# Side-chain swaps in a nanobody against a Streptomyces UbiC transcription regulator-associated domain

The nanobody covered a β-strand and neighbouring helices and loops on its target, a UbiC transcription regulator-associated domain-containing protein from Streptomyces.

Target sequence: MAAALGGPPGTRVVLWRSVLSRAGSPWAIREMYVPLGLVDLQAQHLLATDLVDASEVLDKAGLPETAYAHSTSARPTRGDEAELLKSPVALALSVRRVSYSGEQARSCEYVIIRADRVALAGSSGNVPNYGEPDAK

Starting nanobody: QVQLVETGGGLVQAGGSLRLSCATSGFFSSNFAMGWYRQAPGKERELVASIFGETDKNYADSVKGRFTISRDNAKNTISLEMNSLKPDDTAVYYCNILARFDGGRPNWGQGTQVTVSS

Predicted structure:
């Protein structure tokens, strides 16, 4: 985590963690991290609440997004993830997005998804009935 | 169930000093940032100092150089040492966590009144 933000281990961040559910069933954990020292105290307060979007706070602090890196990997669940997700499997997909303003990593977001609740899909051309549930 | 208890406020003359303390229940981990806020009458609550771990500290310009935030993880306490107090520092002071979770942050404590007479 700290290495992705360009700081030494333990570089201070605002932590935001929530369990994403659909119809009462958890499917993912979302975690977001922002270095405390990048922004003033008003911005630190706003990032610790649900008042505004984090990207909006960072933009107004003079840290507009100029690049991002996005990756998805499979890994075992860690710590309390399996319990929070009510997952029958010890495997998750970790979706990671690191946002940059110039060379400064300004935020890192993870979405940790139950492996039994996700599929990776793509298409090209006119695929009949694309995006619909199995209709037949 | 988690509570924050602020102590150490009082009446002091301008130029004086006070040390505030915030007792947290043992549920808070050292992995979260903590902050001291203040709220003067008729104004919104404002964050004046933050700390992560023992050494990563940030201050509002209005208090920088006069206030020092510190953390004792063994005692689960956060402190605010306030020196060179000014009448403008008169407020109720509160501590809280700088993070968000499902289930929310702890409710605000009652705070501790600091009154600086001219």
């Amino acid at each position: 985590m700290a290495a992705a933000l360009g700081g030494p281990p333990g570089t201070r961040v605002v932590l935001w963690r929530s369990v994403l559910s659909r119809a009462g069933s958890p499917w993912a954990i979302r975690e977001m991290y922002v270095p405390l020292g990048l922004v003033d105290l008003q911005a630190q307060h706003l990032l610790a609440t649900d008042l505004v979007d984090a990207s909006e706070v960072l933009d107004k602090a003079g840290l507009p997004e100029t690049a991002y890196a996005h990756s998805t990997s499979a890994r075992p669940t860690r710590g309390d993830e399996a319990e929070l997700l009510k997952s029958p499997v010890a495997l998750a997909l970790s979706v990671r997005r690191v946002s940059y303003s110039g060379e400064q990593a300004r935020s890192c977001e993870y979405v940790i998804i139950r492996a039994d609740r996700v599929a990776l899909a793509g298409s090209s051309g006119n695929v009949p009935n694309y995006g619909e549930p199995d209709a037949k | 169930q988690v509570q924050l208890v602020e102590t150490g406020g009082g009446l002091v003359q301008a130029g004086g000093s006070l040390r505030l303390s915030c007792a947290t229940s043992g549920f808070f981990s050292s992995n979260f940032a903590m902050g001291w806020y203040r709220q003067a009458p008729g104004k919104e609550r404002e964050l004046v100092a933050s700390i992560f771990g023992e050494t990563d500290k940030n201050y509002a310009d209005s208090v920088k150089g006069r206030f020092t935030i510190s953390r004792d993880n063994a005692k689960n306490t956060i402190s605010l040492e306030m020196n060179s107090l000014k009448p403008d520092d008169t407020a109720v002071y509160y501590c809280n966590i700088l993070a968000r979770f499902d289930g929310g942050r702890p409710n605000w404590g009652q705070g501790t009144q600091v009154t600086v007479s001219s």

Residues were numbered sequentially along each chain, without an antibody scheme. Initially, the binder's CDR3 paired with the strand backbone at target Leu15 and Arg17, while binder Tyr37, Leu47 and Ser50 met a helical patch comprising target Leu41, Gln44 and His45. All structures were computed, and each mutant's effect was judged from its predicted interface rather than measured.

## 1. Asp56Thr, Arg100Asn

Asp56Thr with Arg100Asn ranked worse than the start, the initial running best. Binder Arg100 had made backbone hydrogen bonds with target Leu15 and Arg17 and lain against Trp16, Ala48, Thr49 and Asp50. Binder Asp56 had only grazed target Arg12. The mutant could not be placed reliably, leaving its contacts unknown.

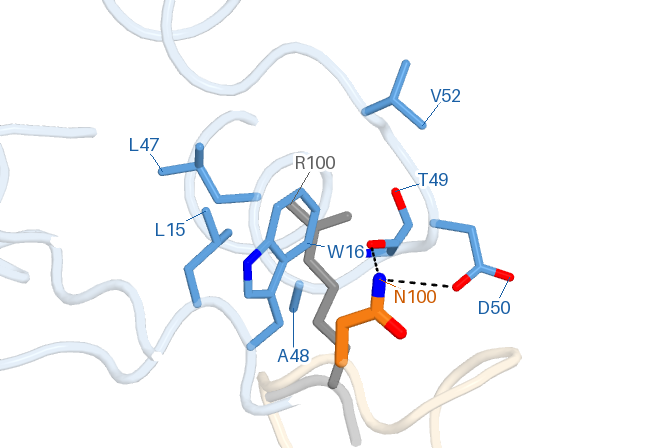
Arg100Asn near target Leu15, Trp16 and Asp50, with the old side chain gray, the new one orange and target residues blue. Dashes in these pictures mark polar contacts in a single prediction; a bond that most other predictions lack is treated as absent in the text.

## 2. Arg100Ile, Arg105Met

Arg100Ile and Arg105Met together were predicted to impair binding. Two CDR3 arginines became nonpolar, although Arg105 had merely brushed target His45, Ala48 and Thr49. Branched isoleucine may have fitted poorly beside the strand, but no dependable complex emerged to show this.

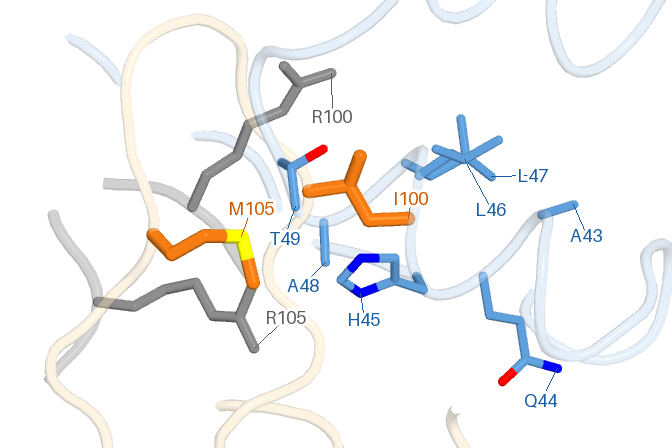
Arg100Ile and Arg105Met, overlaid on the earlier pose near target His45, Ala48 and Thr49.

## 3. Asp102Trp

The Asp102Trp mutant was a poorer predicted binder. In CDR3, Asp102 had paired with the backbone of target Arg17, touched Ser18 and hydrogen-bonded to the Val19 backbone. The new arrangement was uncertain, but a bulky indole plausibly suited this polar strand edge less well.

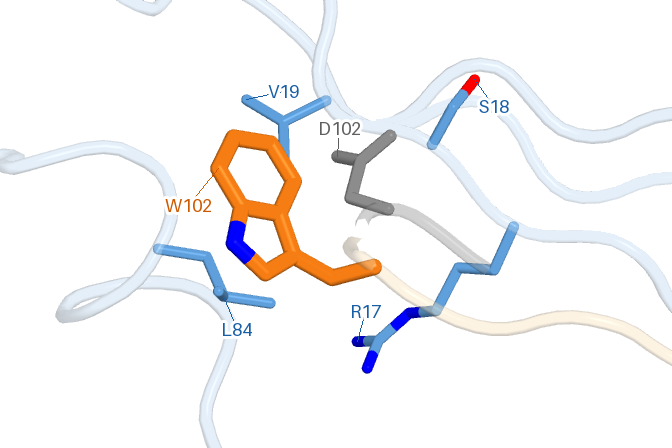
Asp102Trp beside target Arg17, Ser18 and Val19.

## 4. Phe32Leu, Ser50Gln, Phe52Leu

Combining Phe32Leu, Ser50Gln and Phe52Leu was expected to reduce affinity. The rings of Phe32 in CDR1 and Phe52 in CDR2 had rested on target Leu15 and Arg12, respectively, and binder Ser50 had hydrogen-bonded to target Gln44. The mutant's placement was unresolved, and the effect of losing the rings could not be separated from that of lengthening the serine.

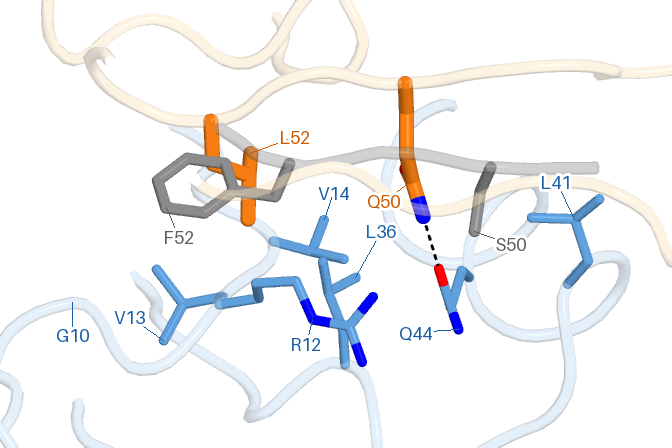
Phe52Leu and Ser50Gln near target Arg12, Leu36 and Gln44.

## 5. Phe32His, Asp56Arg

Phe32His plus Asp56Arg was predicted to be harmful. The binder ring that had met target Leu15 became more polar, and a positive charge replaced a negative one near target Arg12. Either could have been unfavorable, though the mutant's geometry was too uncertain to tell.

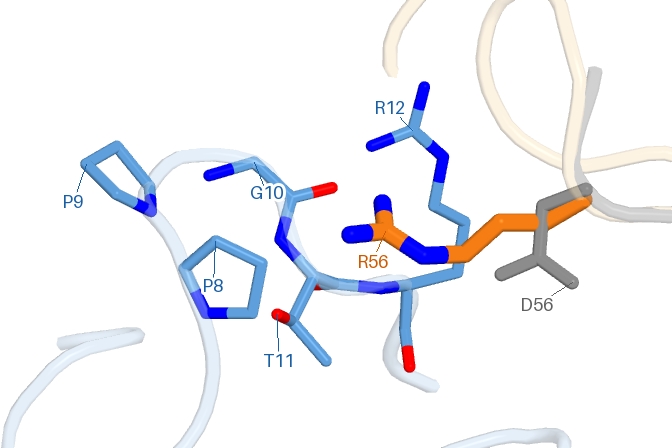
Asp56Arg, overlaid on the earlier pose near target Thr11 and Arg12.

## 6. Tyr59Gln, Arg105Asn

With Tyr59Gln and Arg105Asn, the nanobody ranked worse, so the start remained the running best. Tyr59 in CDR2 had scarcely reached target Leu41, and binder Arg105 had been similarly peripheral. These marginal contacts did not explain the result, and no new ones could be assigned.

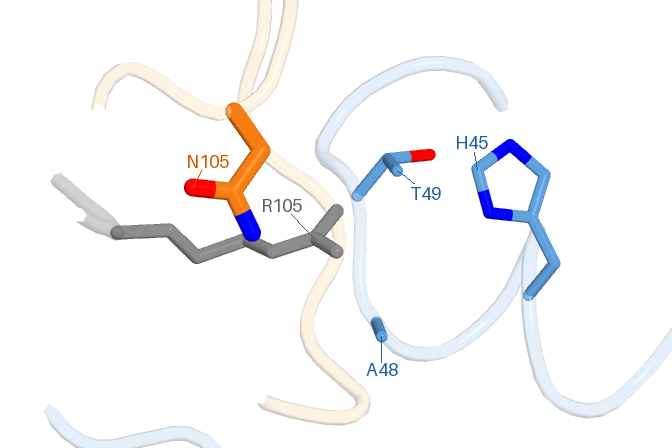
Arg105Asn, overlaid on the earlier pose near target His45, Ala48 and Thr49.

## 7. Ala33Leu, Phe52Tyr, Arg100Gly

Ala33Leu, Phe52Tyr and Arg100Gly were jointly predicted to improve binding and were carried forward. In CDR1, Ala33 had skimmed target Leu36, whereas leucine reached target Val14, Trp16 and Gln44. Binder Tyr52 kept the contact with target Arg12 and added Val14 and Leu36. Binder Gly100 retained only the backbone bond to target Leu15.

The nanobody also shifted. Its Asp56 met target Leu36, its Leu98 backbone and Ala99 engaged target Trp16, and its Asp102 lost the backbone pairing with target Arg17. Broader nonpolar packing may have outweighed the losses, but no single swap could be credited.

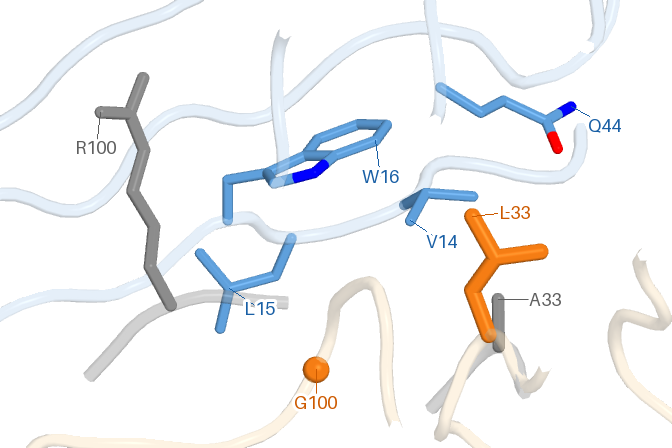
Arg100Gly and Ala33Leu near target Val14, Leu15, Trp16 and Gln44, with the old binder overlaid on the new pose.

## 8. Ala99Gly, Asp102Gly, Arg105Gly

The mutant carrying Ala99Gly, Asp102Gly and Arg105Gly ranked far worse than the new running best. It lacked the methyl group of the alanine that had met target Trp16, the carboxylate that had formed a salt bridge with target Arg17, and an arginine that had brushed target Ala48. Added glycines may also have loosened CDR3, although no trustworthy structure was obtained.

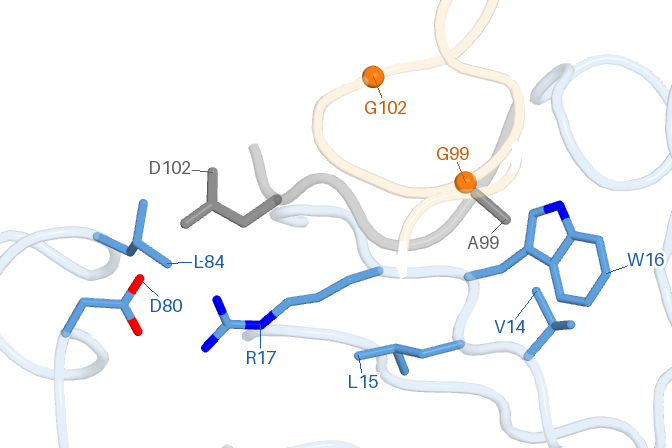
Asp102Gly and Ala99Gly, overlaid on the earlier pose near target Trp16, Arg17 and Asp80.

## 9. Asn58Asp, Ala99Lys

Asn58Asp with Ala99Lys gave a much poorer predicted binder. Binder Asn58 and Ala99 had lain against target Leu41 and Trp16, respectively. The new contacts were indeterminate, but burying charges against these hydrophobic residues would probably have been costly.

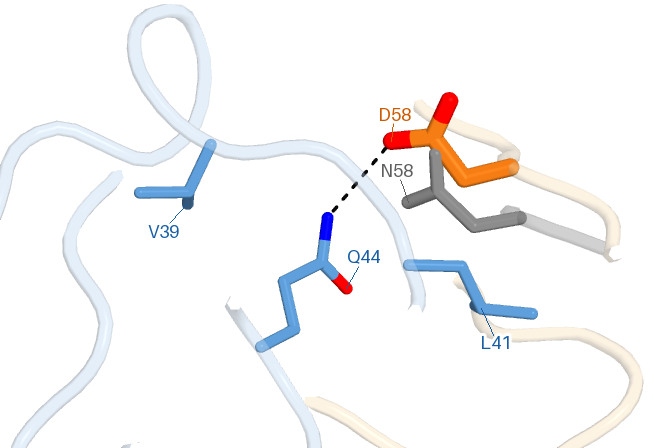
Asn58Asp near target Val39, Leu41 and Gln44.

## 10. Asn58Gln

Asn58Gln alone was expected to enhance affinity and joined the running best. Where asparagine had simply touched target Leu41, this CDR2 glutamine hydrogen-bonded to the backbone of target Val39 and Leu41 and leaned on Asp40. One extra methylene apparently brought the neutral amide within reach of the backbone, outweighing a lost contact between binder Leu33 and target Trp16.

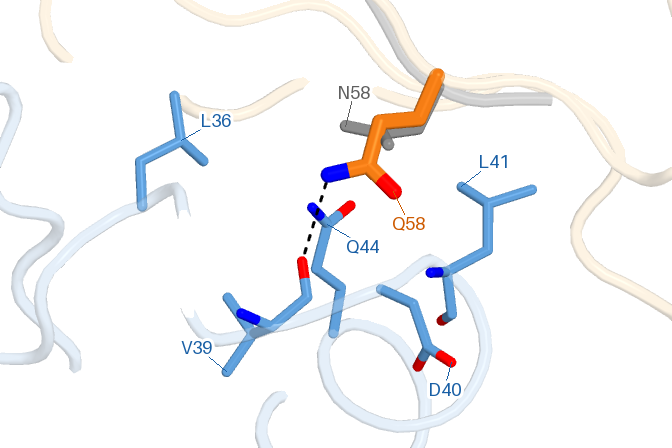
Asn58Gln beside target Val39, Asp40 and Leu41.

## 11. Asp56Leu, Leu98Tyr

Asp56Leu and Leu98Tyr were predicted to impair binding severely. The first removed the charge behind a salt bridge to target Arg12. The second enlarged a CDR3 residue that had sat against target Ala48 while its backbone bonded to target Trp16. Lost charge pairing and crowding were both plausible, but the complex could not be modelled with confidence.

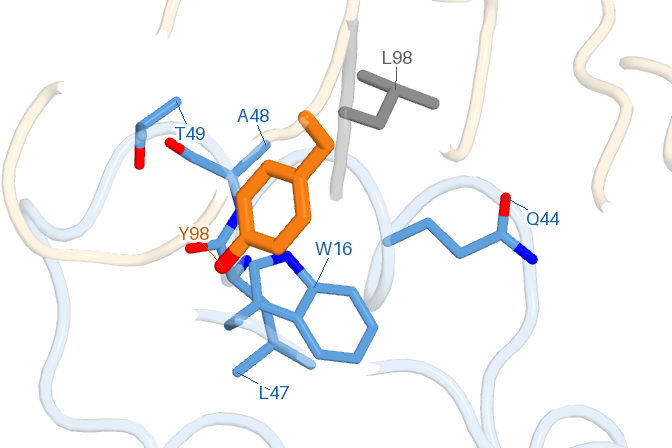
Leu98Tyr, overlaid on the earlier pose near target Trp16, Gln44 and Ala48.

## 12. Gly103Tyr, Pro106Asn

Gly103Tyr with Pro106Asn produced a better predicted binder, and both swaps were kept. Neither CDR3 position had contacted the target consistently. Tyr103 now nestled against target Trp16, Arg17, Ala48 and Asp50, hydrogen-bonding to the last, and binder Phe101 gained contact with target Arg17. Binder Asn106 still had no stable partner, so tyrosine was the likelier contributor, though it was not tested alone.

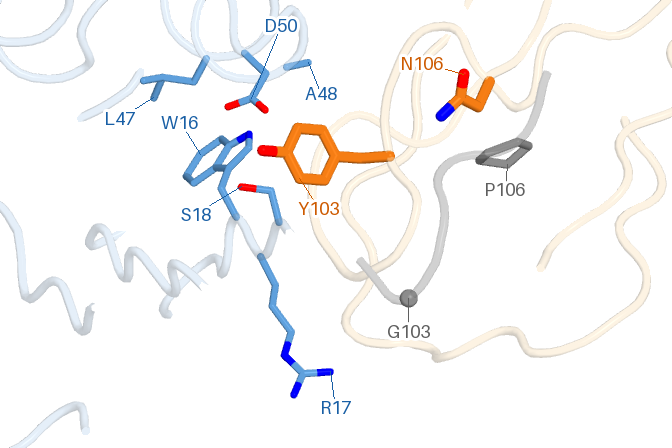
Gly103Tyr and Pro106Asn with target Trp16, Arg17, Ala48 and Asp50, the old binder overlaid on the new pose.

## 13. Asp56Glu, Tyr59Asn, Leu98Met

Together, Asp56Glu, Tyr59Asn and Leu98Met ranked far worse. Binder Glu56 touched target Arg12 and Leu36 but lacked the salt bridge, suggesting that length mattered as well as charge. Binder Met98 kept its backbone bond to target Trp16 but lay against Gln44 instead of Ala48, and binder Tyr103 lost its packing against target Trp16 and Ala48. Binder position 59 remained marginal.

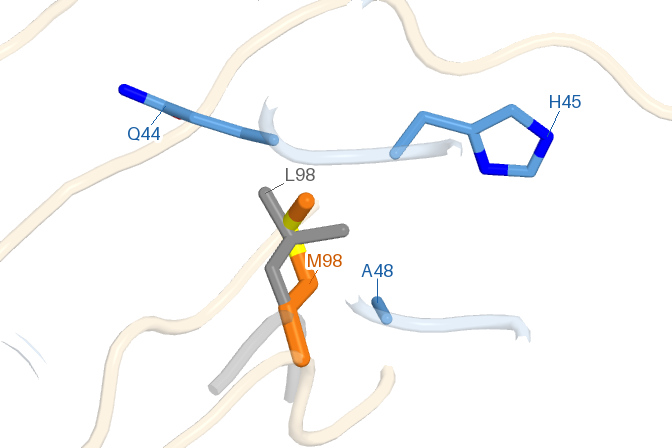
Leu98Met near target Gln44, His45 and Ala48.

## 14. Tyr52Trp, Leu98Val, Arg105Tyr

Tyr52Trp, Leu98Val and Arg105Tyr were expected to reduce affinity greatly. Binder Tyr52 had fitted against target Arg12, Val14 and Leu36 and hydrogen-bonded to the Val13 backbone, a fit that the larger, hydroxyl-free tryptophan might not reproduce. The other swaps altered residues touching target Ala48 and Leu51. Without a credible binding mode, the cause remained open.

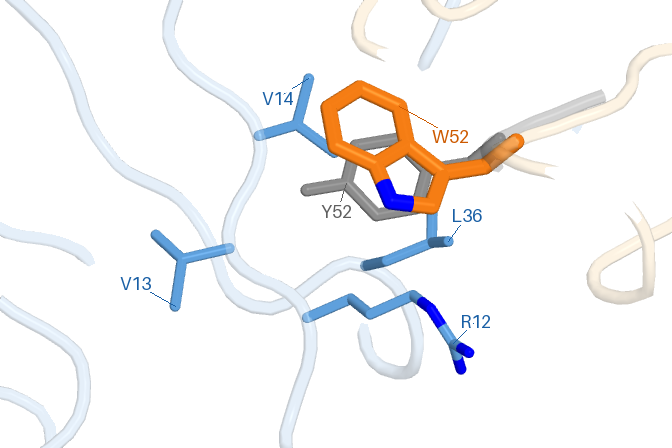
Tyr52Trp among target Arg12, Val13, Val14 and Leu36.

## 15. Leu33Val, Tyr52Leu, Gln58Leu

The set Leu33Val, Tyr52Leu and Gln58Leu was predicted to be very harmful. Valine shortened the side chain that had reached target Val14 and Gln44, and neither leucine side chain could hydrogen-bond to the target backbone at Val13, Val39 or Leu41. Hydrophobicity alone seemed insufficient, although the mutant's orientation was unclear.

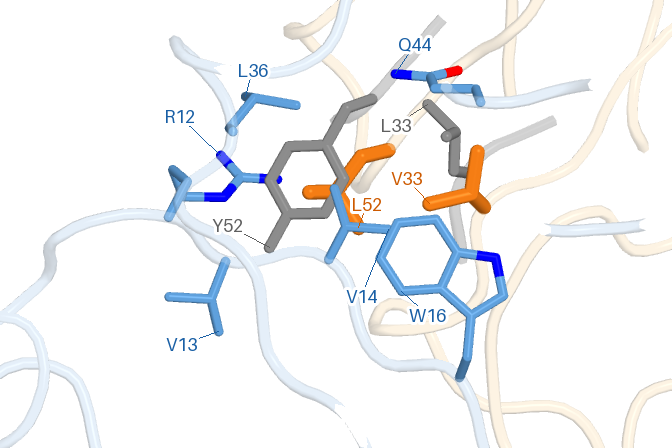
Tyr52Leu and Leu33Val near target Val13, Val14, Leu36 and Gln44.

## 16. Asp56Tyr, Phe101Arg

Asp56Tyr paired with Phe101Arg ranked worse. Binder Tyr56 exchanged the salt bridge to target Arg12 for a hydrogen bond and packing. Binder Arg101 met target Asp50, whereas phenylalanine had covered target Arg17 and Leu84. Elsewhere, binder Ala99 gained a backbone bond to target Arg17 but left Trp16, while binder Gly100 and Gln58 lost their respective contacts with target Leu15 and Asp40. The gains apparently did not repay the losses.

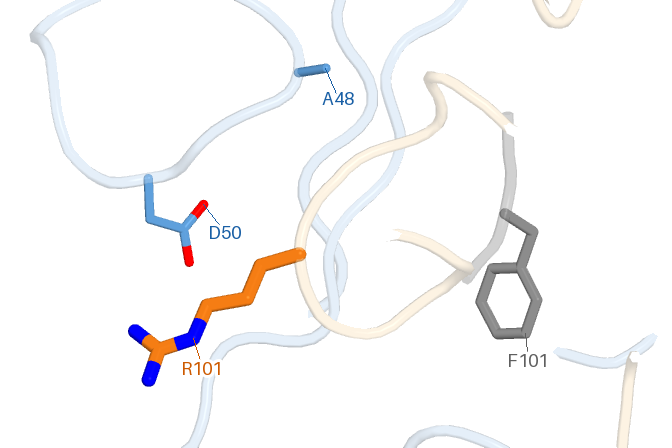
Phe101Arg near target Ala48 and Asp50, with the old binder overlaid on the new pose.

## 17. Leu33Tyr, Phe101Leu

Leu33Tyr and Phe101Leu made a far poorer predicted binder. Tyrosine may have been too large beside target Val14 and Gln44, while leucine lacked the flat ring that had met target Arg17 and Leu84. No reliable placement was available to check either idea.

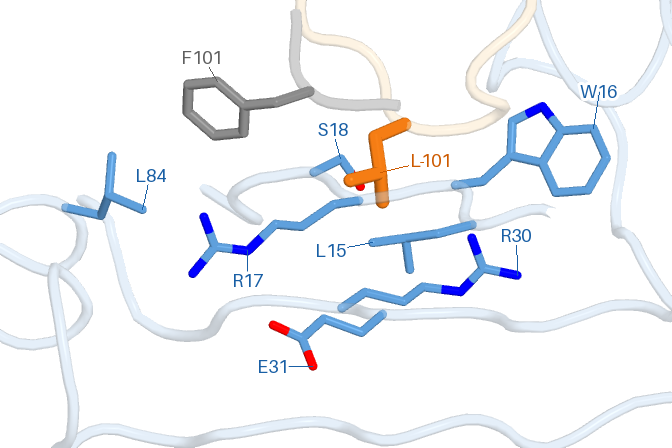
Phe101Leu, overlaid on the earlier pose near target Arg17 and Leu84.

## The overall best and the target's preferences

Mutant 12 was the overall best, carrying Ala33Leu, Phe52Tyr, Asn58Gln, Arg100Gly, Gly103Tyr and Pro106Asn. It ranked far better than the start, and its interface was predicted with moderate confidence.

Final nanobody: QVQLVETGGGLVQAGGSLRLSCATSGFFSSNFLMGWYRQAPGKERELVASIYGETDKQYADSVKGRFTISRDNAKNTISLEMNSLKPDDTAVYYCNILAGFDYGRNNWGQGTQVTVSS

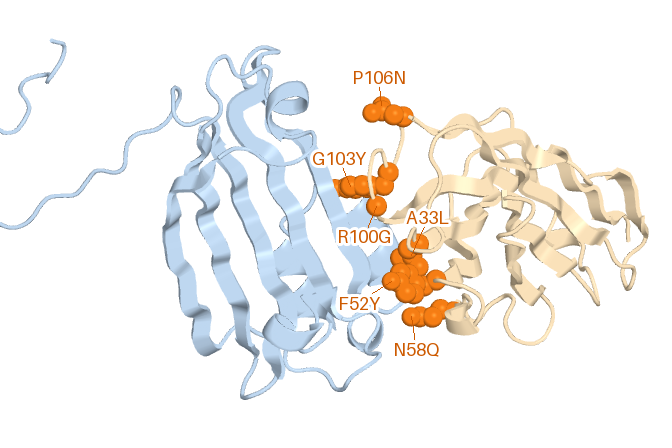
The final complex, with the target pale blue, the binder pale orange and side chains differing from the start as orange spheres.

The predictions favored a CDR3 that followed the target strand, with binder Leu98, Ala99 and Gly100 along target Leu15 and Trp16, and aromatic rings at binder positions 101 and 103 against target Arg17. Elsewhere on the binder, they favored a medium aliphatic side chain at 33, tyrosine at 52 and glutamine at 58 for hydrogen bonds to the target backbone, and a short acid at 56 opposite target Arg12. Binder Tyr37, Leu47 and Ser50 continued to cover the helical patch.

The predictions disfavored mutants that placed charge at binder position 58 or 99, replaced Asp56, Leu98 or Phe101, stripped several CDR3 side chains at once, or made positions 52 and 58 aliphatic. Only Asn58Gln and the unfavorable Asp102Trp were tested singly, so the other preferences remained inferences from combined swaps.